# Reading a nanobody interface on CutA

The starting design was a 124-residue nanobody (VHH) set against the bacterial divalent-cation tolerance protein CutA. All structures and binding changes here came from a computational model, not from measurements. Residues are numbered sequentially along each chain, without an antibody scheme.

Target: MTKAAPAEAAIVMTTAGSEADAESLASAMVESRLAACVQVMPIRSFYVWRGKPQRDAEWLLLIKTRGEHYVALETFIRAHHGYETPEIVMVPVSAGSPDYLAWLTARTELAARA

Starting design: QVQLQESGGGLVQAGGSLKLSCTASGLTISTALMGWFRQIARKKREFVASIFGSGGSTNYLDSVKGRFIISRDDAKNTLYLQMNSLKPEDTAVYYCAAYILVIRGGDSGFDEYWGQGTQVTVSS

In silico complex, binder last:
Amino acid sequence: MTKAAPAEAAIVMTTAGSEADAESLASAMVESRLAACVQVMPIRSFYVWRGKPQRDAEWLLLIKTRGEHYVALETFIRAHHGYETPEIVMVPVSAGSPDYLAWLTARTELAARA
Amino acid sequence: QVQLQESGGGLVQAGGSLKLSCTASGLTISTALMGWFRQIARKKREFVASIFGSGGSTNYLDSVKGRFIISRDDAKNTLYLQMNSLKPEDTAVYYCAAYILVIRGGDSGFDEYWGQGTQVTVSS
Repeated sequence: MTKAAPAEAAIVMTTAGSEADAESLASAMVESRLAACVQVMPIRSFYVWRGKPQRDAEWLLLIKTRGEHYVALETFIRAHHGYETPEIVMVPVSAGSPDYLAWLTARTELAARA
Repeated sequence: QVQLQESGGGLVQAGGSLKLSCTASGLTISTALMGWFRQIARKKREFVASIFGSGGSTNYLDSVKGRFIISRDDAKNTLYLQMNSLKPEDTAVYYCAAYILVIRGGDSGFDEYWGQGTQVTVSS
């Protein structure tokens, strides 16, 4: 017995330069139903830029969604967040508790565009 | 047919104000991610401000925060950008953009629509 296959769950990750920007983006993604949940946490980022080591305070967003929404999420983040080259990556969820995955799928159902 | 028409641009002295309007037809702006972008000559378009959702979630380019206010009038299907304390650096062609969520082939995405632009020139 198989119902219509739901899109596979995924976590999309991106960062924001301030807590206020992260919270604004998170609430908008949930309202759009492109995300079921967005977790926001402060981070330190270490990397090399133009030969110089960098250490930045940023806010990480863990966007709980389904893979079919990745392209829309990337566009949304670029168009609503304003970063020219935002870090946006997706990790598929290989397993999860059934009740959670069902909830995630229900919260990310989109109506057809009118 | 989706169309976006900007108006309200012009010449203004530094420190002055302008209010841009973008009237939409063929889409309902309250259901779209709406934004203002600007293009300084021969450079890439730059994000200025955006508004989304029933609560009117907004974001702004850092250099315009506190000076520019994005808003919309859903009954008139019109997006606005109130630009205060204008600086010569704000001189650009300003574009209205609409991003409409769509589902194609099982994947979600956005259709993008752009206006023709309105020139804002800030003299020192």

The nanobody lay across two helical stretches of CutA. Its CDR2 hydrogen-bonded to target S24, E31 and H80, while binder L33, F52, Y99 and F110 covered a largely nonpolar surface around target F76 and A79. CDR3 also reached target E68, H69 and the loop residues L34, L110 and R113. In the framework, K65 formed a salt bridge with target D21.

Each trial mutated the working design, meaning the best one so far, and was compared with it.

## Trial 1: S57Q and V102S

The first pair evaluated was S57Q with V102S, and the result was predicted to bind far more loosely than the starting design. In CDR2, S57 had hydrogen-bonded to target S24 and H80; in CDR3, V102 had rested against target R113. Glutamine may have overreached serine's partners, but the variant could not be placed reliably, so its contacts were unknown.

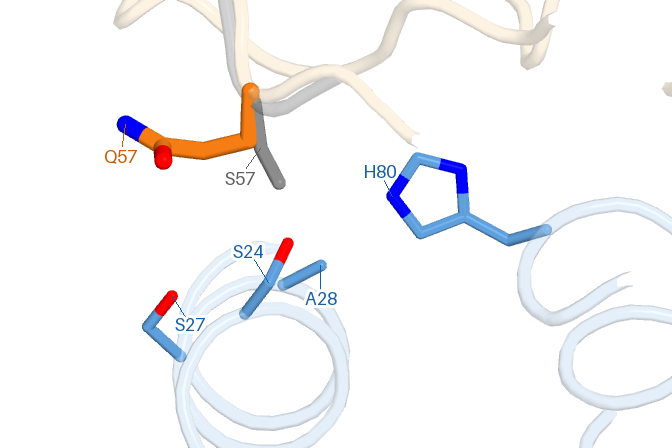
S57Q overlaid on the earlier pose near target S24, S27 and H80, with the old side chain gray, the new one orange and target residues blue. These views use one predicted model apiece and draw its polar contacts as dashes; the discussion ignores those that don't recur across predictions.

## Trial 2: F52T and S108V

The effect of F52T and S108V on modelled target engagement was a large reduction. The CDR2 ring of F52 had covered target A28, S32 and F76, and S108 in CDR3 had hydrogen-bonded to target E68 and H69. No dependable pose emerged. Losing the ring, the serine hydroxyl or both could have been responsible.

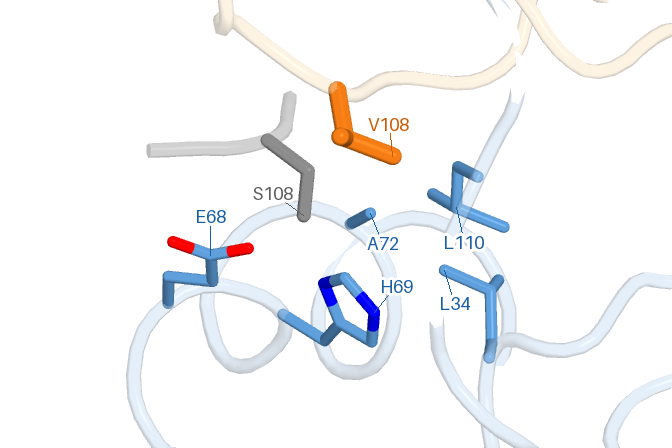
S108V beside target E68, H69 and A72.

## Trial 3: I100E and G106V

With I100E and G106V in CDR3, predicted binding was severely compromised. E100 lay against target R113 as isoleucine had, without forming a salt bridge, and V106 only grazed target E68, as glycine had. These similar contacts did not explain the loss.

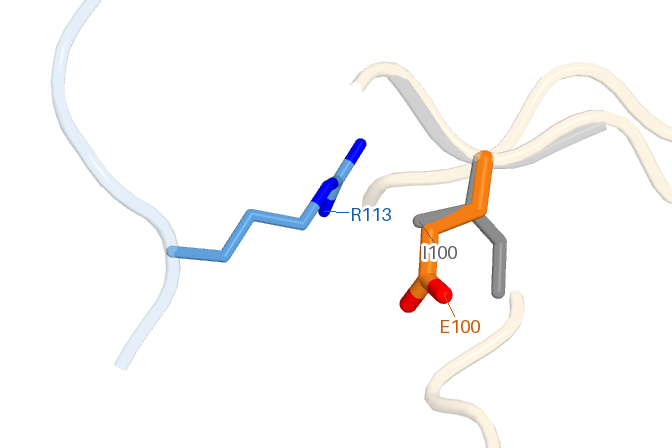
I100E beside target R113.

## Trial 4: F52I and I103Y

F52I with I103Y gave a much worse predicted binder. Isoleucine kept position 52 hydrophobic but removed the flat ring beside target F76. Tyrosine enlarged a CDR3 residue that had touched target L110. Shape may have mattered at either site, though the model found no reliable pose to show it.

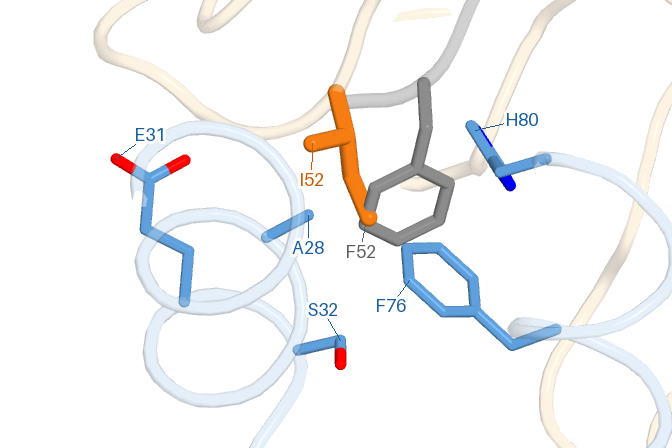
F52I among target A28, S32 and F76.

## Trial 5: G55S and N59S

The computed effect of G55S and N59S, both in CDR2, was favorable for binding. G55 had hardly reached target E31, whereas S55 hydrogen-bonded to it, a natural pairing of hydroxyl and carboxylate. S59 kept asparagine's bond to the backbone of target H80 and also nestled against that residue, although binder S50 lost its own bond to that backbone.

The added contacts plausibly outweighed the loss, and both mutations entered the working design.

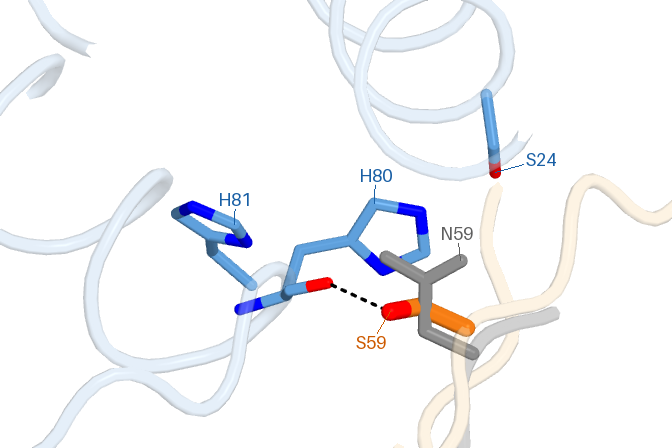
N59S near target S24, H80 and H81.

## Trial 6: S59G and G109E

After S59G and G109E, the binder showed a gain in predicted affinity. G59 gave up serine's hydrogen bond and barely reached target H80. In CDR3, G109 had only brushed target A72, while E109 leaned on target V71, presumably through the nonpolar part of its side chain.

Elsewhere, binder S50 gained a bond to the backbone of target A79, I103 left target L110, and S108 lost one of its bonds to the backbone of target E68. This mixed exchange did not clearly explain the gain, but it suggested that the hydrogen bond at position 59 was dispensable. Both mutations were carried forward.

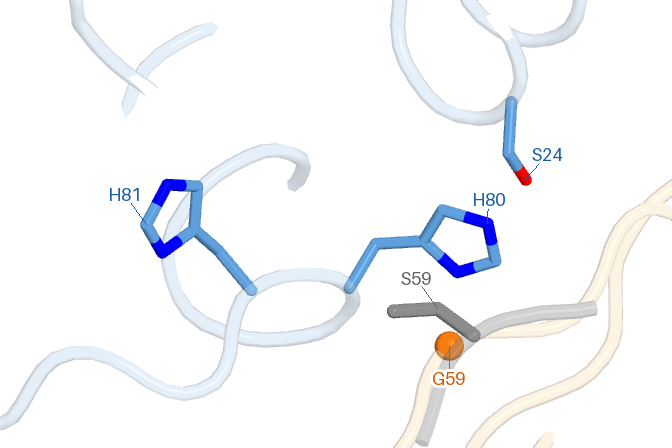
S59G near target S24, H80 and H81.

## Trial 7: S57N, T58L and D107R

Next came S57N, T58L and D107R, which together made a tighter predicted binder. N57 kept serine's hydrogen bonds to target S24 and H80, added one to S27 and settled against A28. Its short amide, able to donate and accept hydrogen bonds, seemed well suited to this polar cluster. L58 retained threonine's backbone bond to target S24, and R107 in CDR3 only skimmed target E68, as aspartate had.

Binder K44 also gained a salt bridge with target E84, and the S55 backbone bonded to target E31, while S50 lost its bond to target A79. No mutation could be credited alone, and all three joined the working design.

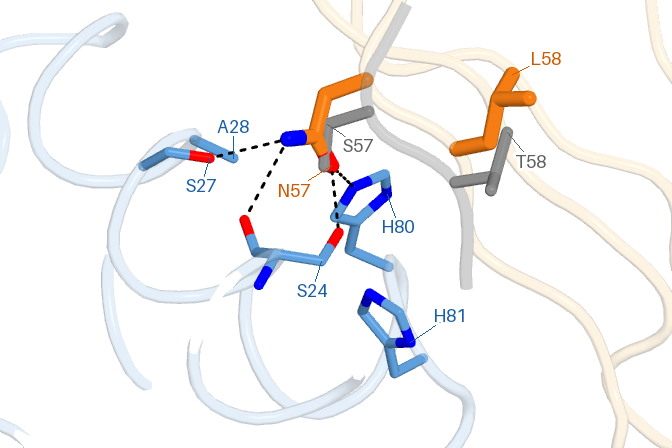
S57N and T58L beside target S24, S27, A28 and H80.

## Trial 8: S50N, I51L and F110S

Under S50N, I51L and F110S, predicted engagement fell sharply. In CDR2, S50 had bonded to both the side chain and backbone of target H80, which I51 scarcely touched. Binder F110 had spanned target L34, A72, T75 and F76. The variant had no trustworthy pose, but serine could hardly have covered that patch, and asparagine may have crowded the histidine.

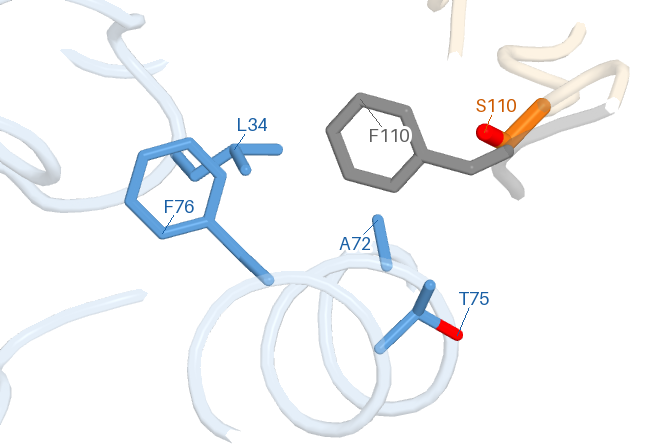
F110S overlaid on the earlier pose among target L34, A72, T75 and F76.

## Trial 9: N57R and Y99I

Making N57R and Y99I was expected to weaken binding greatly. Arginine put a long, charged side chain where asparagine had linked target S24, S27 and H80. Isoleucine removed the CDR3 ring lying over target T75 and A79. Either could have spoiled the fit, and the modelled complex was too uncertain to tell.

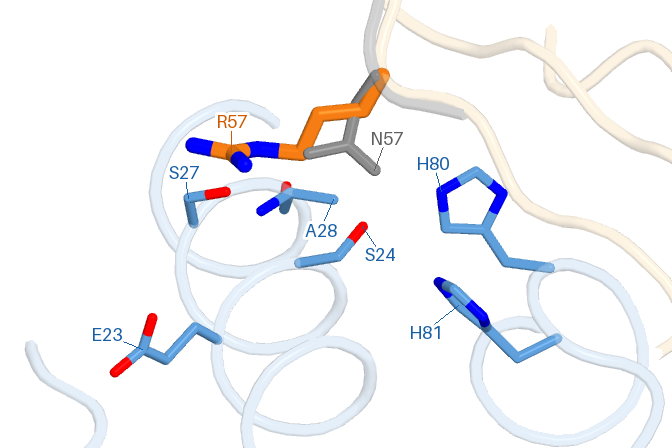
N57R overlaid on the earlier pose near target S24, S27 and H80.

## Trial 10: G59R and Y99D

G59R plus Y99D produced a far poorer binder in the model, with no credible placement. G59 had sat at the fringe of target H80 and H81, where only smaller residues than arginine had been accommodated. Aspartate replaced the ring over target T75 and A79 with a charge, probably a poor match for that weakly polar surface.

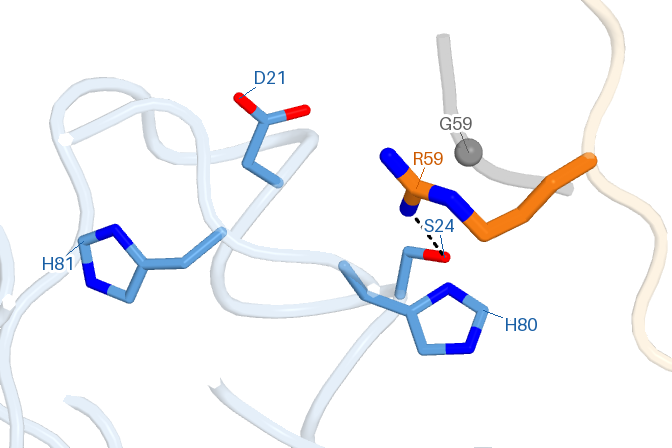
G59R near target D21, S24, H80 and H81.

## Trial 11: L58S and F110I

L58S and F110I were strongly unfavorable for predicted binding. S58 preserved the backbone bond to target S24. I110 still met target A72, T75 and F76 but no longer reached L34, suggesting that hydrophobicity could not replace the ring's reach. The binder also lost the K44 salt bridge to target E84 and the S55 bonds to target E31, so the damage extended beyond the mutated sites.

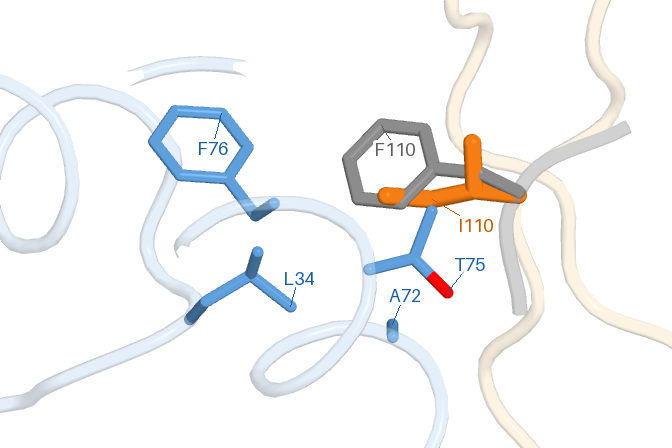
F110I among target L34, A72, T75 and F76.

## Trial 12: L33I and R107D

After L33I and R107D, computed affinity dropped steeply, and the pose was unresolved. In CDR1, L33 had fitted against target F76, A79 and H80, and isoleucine's earlier branch point may have disturbed that fit. R107D restored an acid near target E68, although earlier designs had docked with that aspartate present.

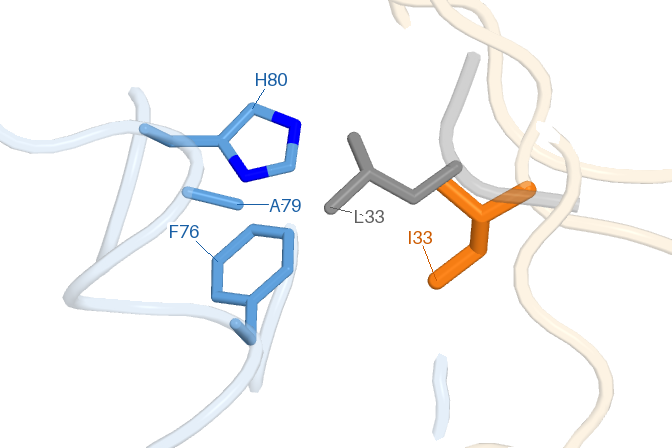
L33I beside target F76, A79 and H80.

## Trial 13: S50G and S108T

This trial evaluated S50G with S108T, and the variant was modelled as a far looser binder. T108 kept serine's bonds to target E68, H69 and A72 and added packing against A72 and L110. G50, however, lost all steady contact with the target, including the bonds to H80.

Nearby, binder F37 gained contact with target A79 as L33 lost it, and binder F47 left target H81 and G82. The missing hydroxyl at position 50 seemed the likelier cause, though it was not tested alone.

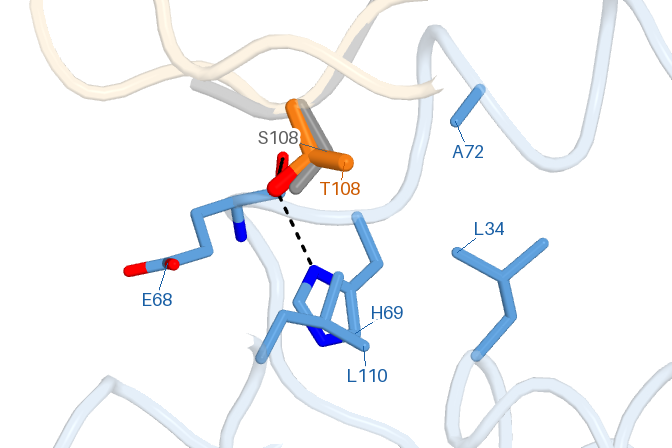
S108T among target E68, H69, A72 and L110.

## Trial 14: S50D, F52S and Y99I

S50D, F52S and Y99I together greatly reduced predicted engagement. Aspartate replaced the hydroxyl bonded to target H80 with a carboxylate that normally cannot donate a hydrogen bond. The other mutations removed rings from target F76 and from T75 and A79. With no secure pose, these possible costs could not be separated.

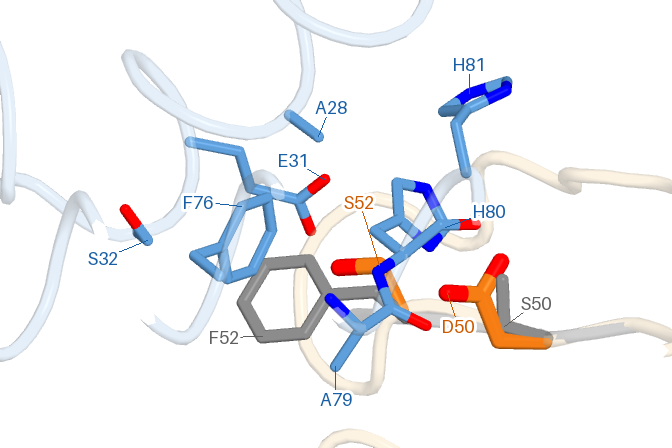
F52S and S50D overlaid on the earlier pose near target A28, S32, F76 and H80.

## Trial 15: L33F and F110H

With L33F and F110H, binding was expected to suffer badly. Both original side chains had touched target F76. Phenylalanine may have been too bulky at position 33, while histidine offered a smaller, more polar ring to the patch by target L34. The model gave no firm arrangement against which to check either idea.

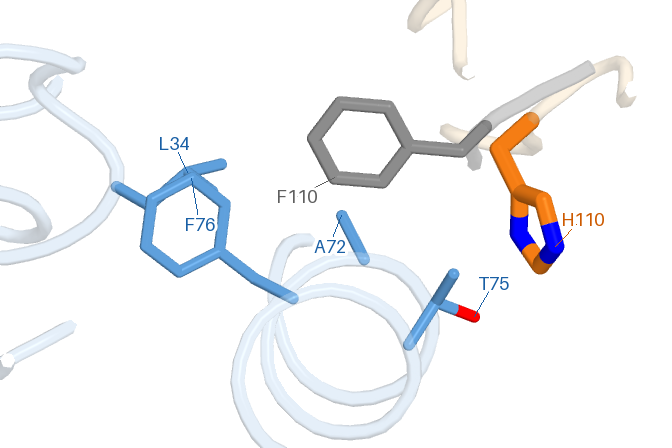
F110H overlaid on the earlier pose among target L34, A72, T75 and F76.

## Trial 16: T31L and L33T

T31L with L33T, both in CDR1, yielded a much weaker predicted binder that could not be docked convincingly. Binder T31 had made no lasting target contact. L33T put a shorter, more polar residue against target F76, A79 and H80, making it the more obvious suspect.

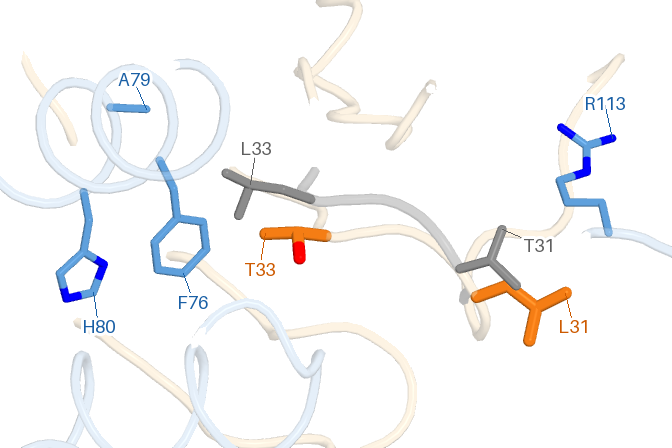
L33T and T31L with target F76, A79, H80 and R113.

## Trial 17: L58F and S108V

The predicted effect of L58F and S108V was unfavorable, though less severe than the earlier losses. F58 kept the backbone bond to target S24. V108 touched target H69 and L110 but lost serine's hydrogen bond to H69 and its backbone bonds to E68 and A72.

Binder N57 traded its bond to the backbone of target S24 for one to E31 and packed against S27. The K44 salt bridge and the S55 backbone bond also disappeared. The added packing apparently did not repay the lost polar contacts.

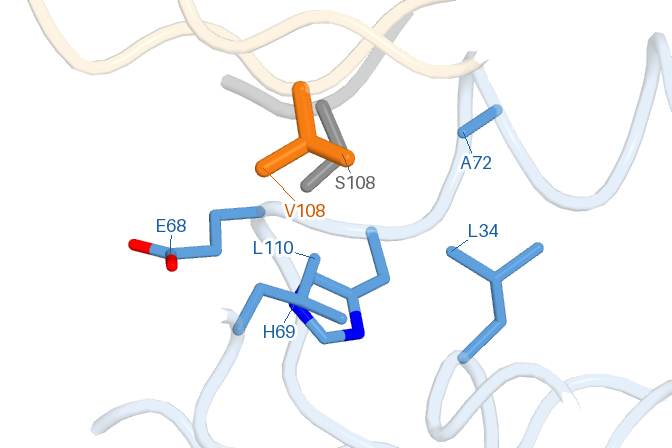
S108V among target E68, H69, A72 and L110.

## Trial 18: F52R and S108Y

After F52R and S108Y, the model indicated a large loss of affinity and no settled pose. Arginine brought charge to the site against target A28 and F76, despite the possible partner E31 nearby. Tyrosine retained a hydroxyl, but probably held it too far out to reproduce serine's bond to target H69.

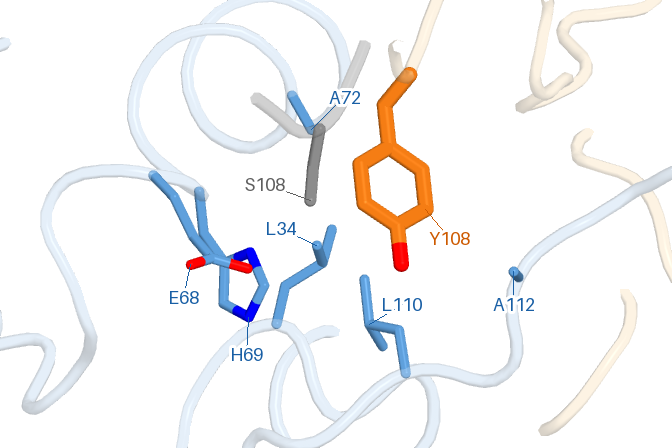
S108Y overlaid on the earlier pose near target E68, H69 and A72.

## What the predictions favor against CutA

The best design overall came from trial 7 and carried G55S, S57N, T58L, N59G, D107R and G109E. Its interface was modelled with confidence, and it was predicted to bind far better than the start.

Final design: QVQLQESGGGLVQAGGSLKLSCTASGLTISTALMGWFRQIARKKREFVASIFGSSGNLGYLDSVKGRFIISRDDAKNTLYLQMNSLKPEDTAVYYCAAYILVIRGGRSEFDEYWGQGTQVTVSS

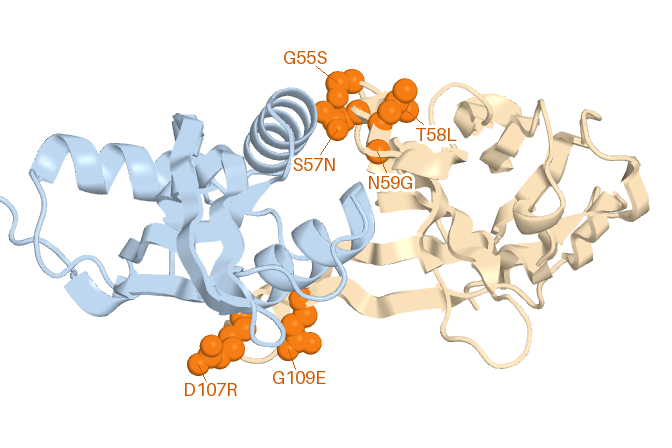
The final complex, with CutA pale blue, the nanobody pale orange and side chains that differ from the start as orange spheres.

The predictions favored a hydrophobic core over target L34, A72, T75, F76 and A79, supplied by leucine at binder position 33 and aromatic rings at 52, 99 and 110. Every variant that altered one of these fared far worse, although each carried other mutations too.

Around that core, they favored compact hydrogen-bonding residues: binder S50 for target H80, S54 and S55 for E31, N57 for S24, S27 and H80, and S108 for H69. Framework lysines 44 and 65 complemented target E84 and D21. The gains came from combined changes in CDR2 and at the edge of the CDR3 contact.

On this evidence, the changes to avoid were shrinking, reshaping or charging the core residues, putting long side chains at binder positions 57 and 59, and removing the small hydroxyl groups at 50 and 108.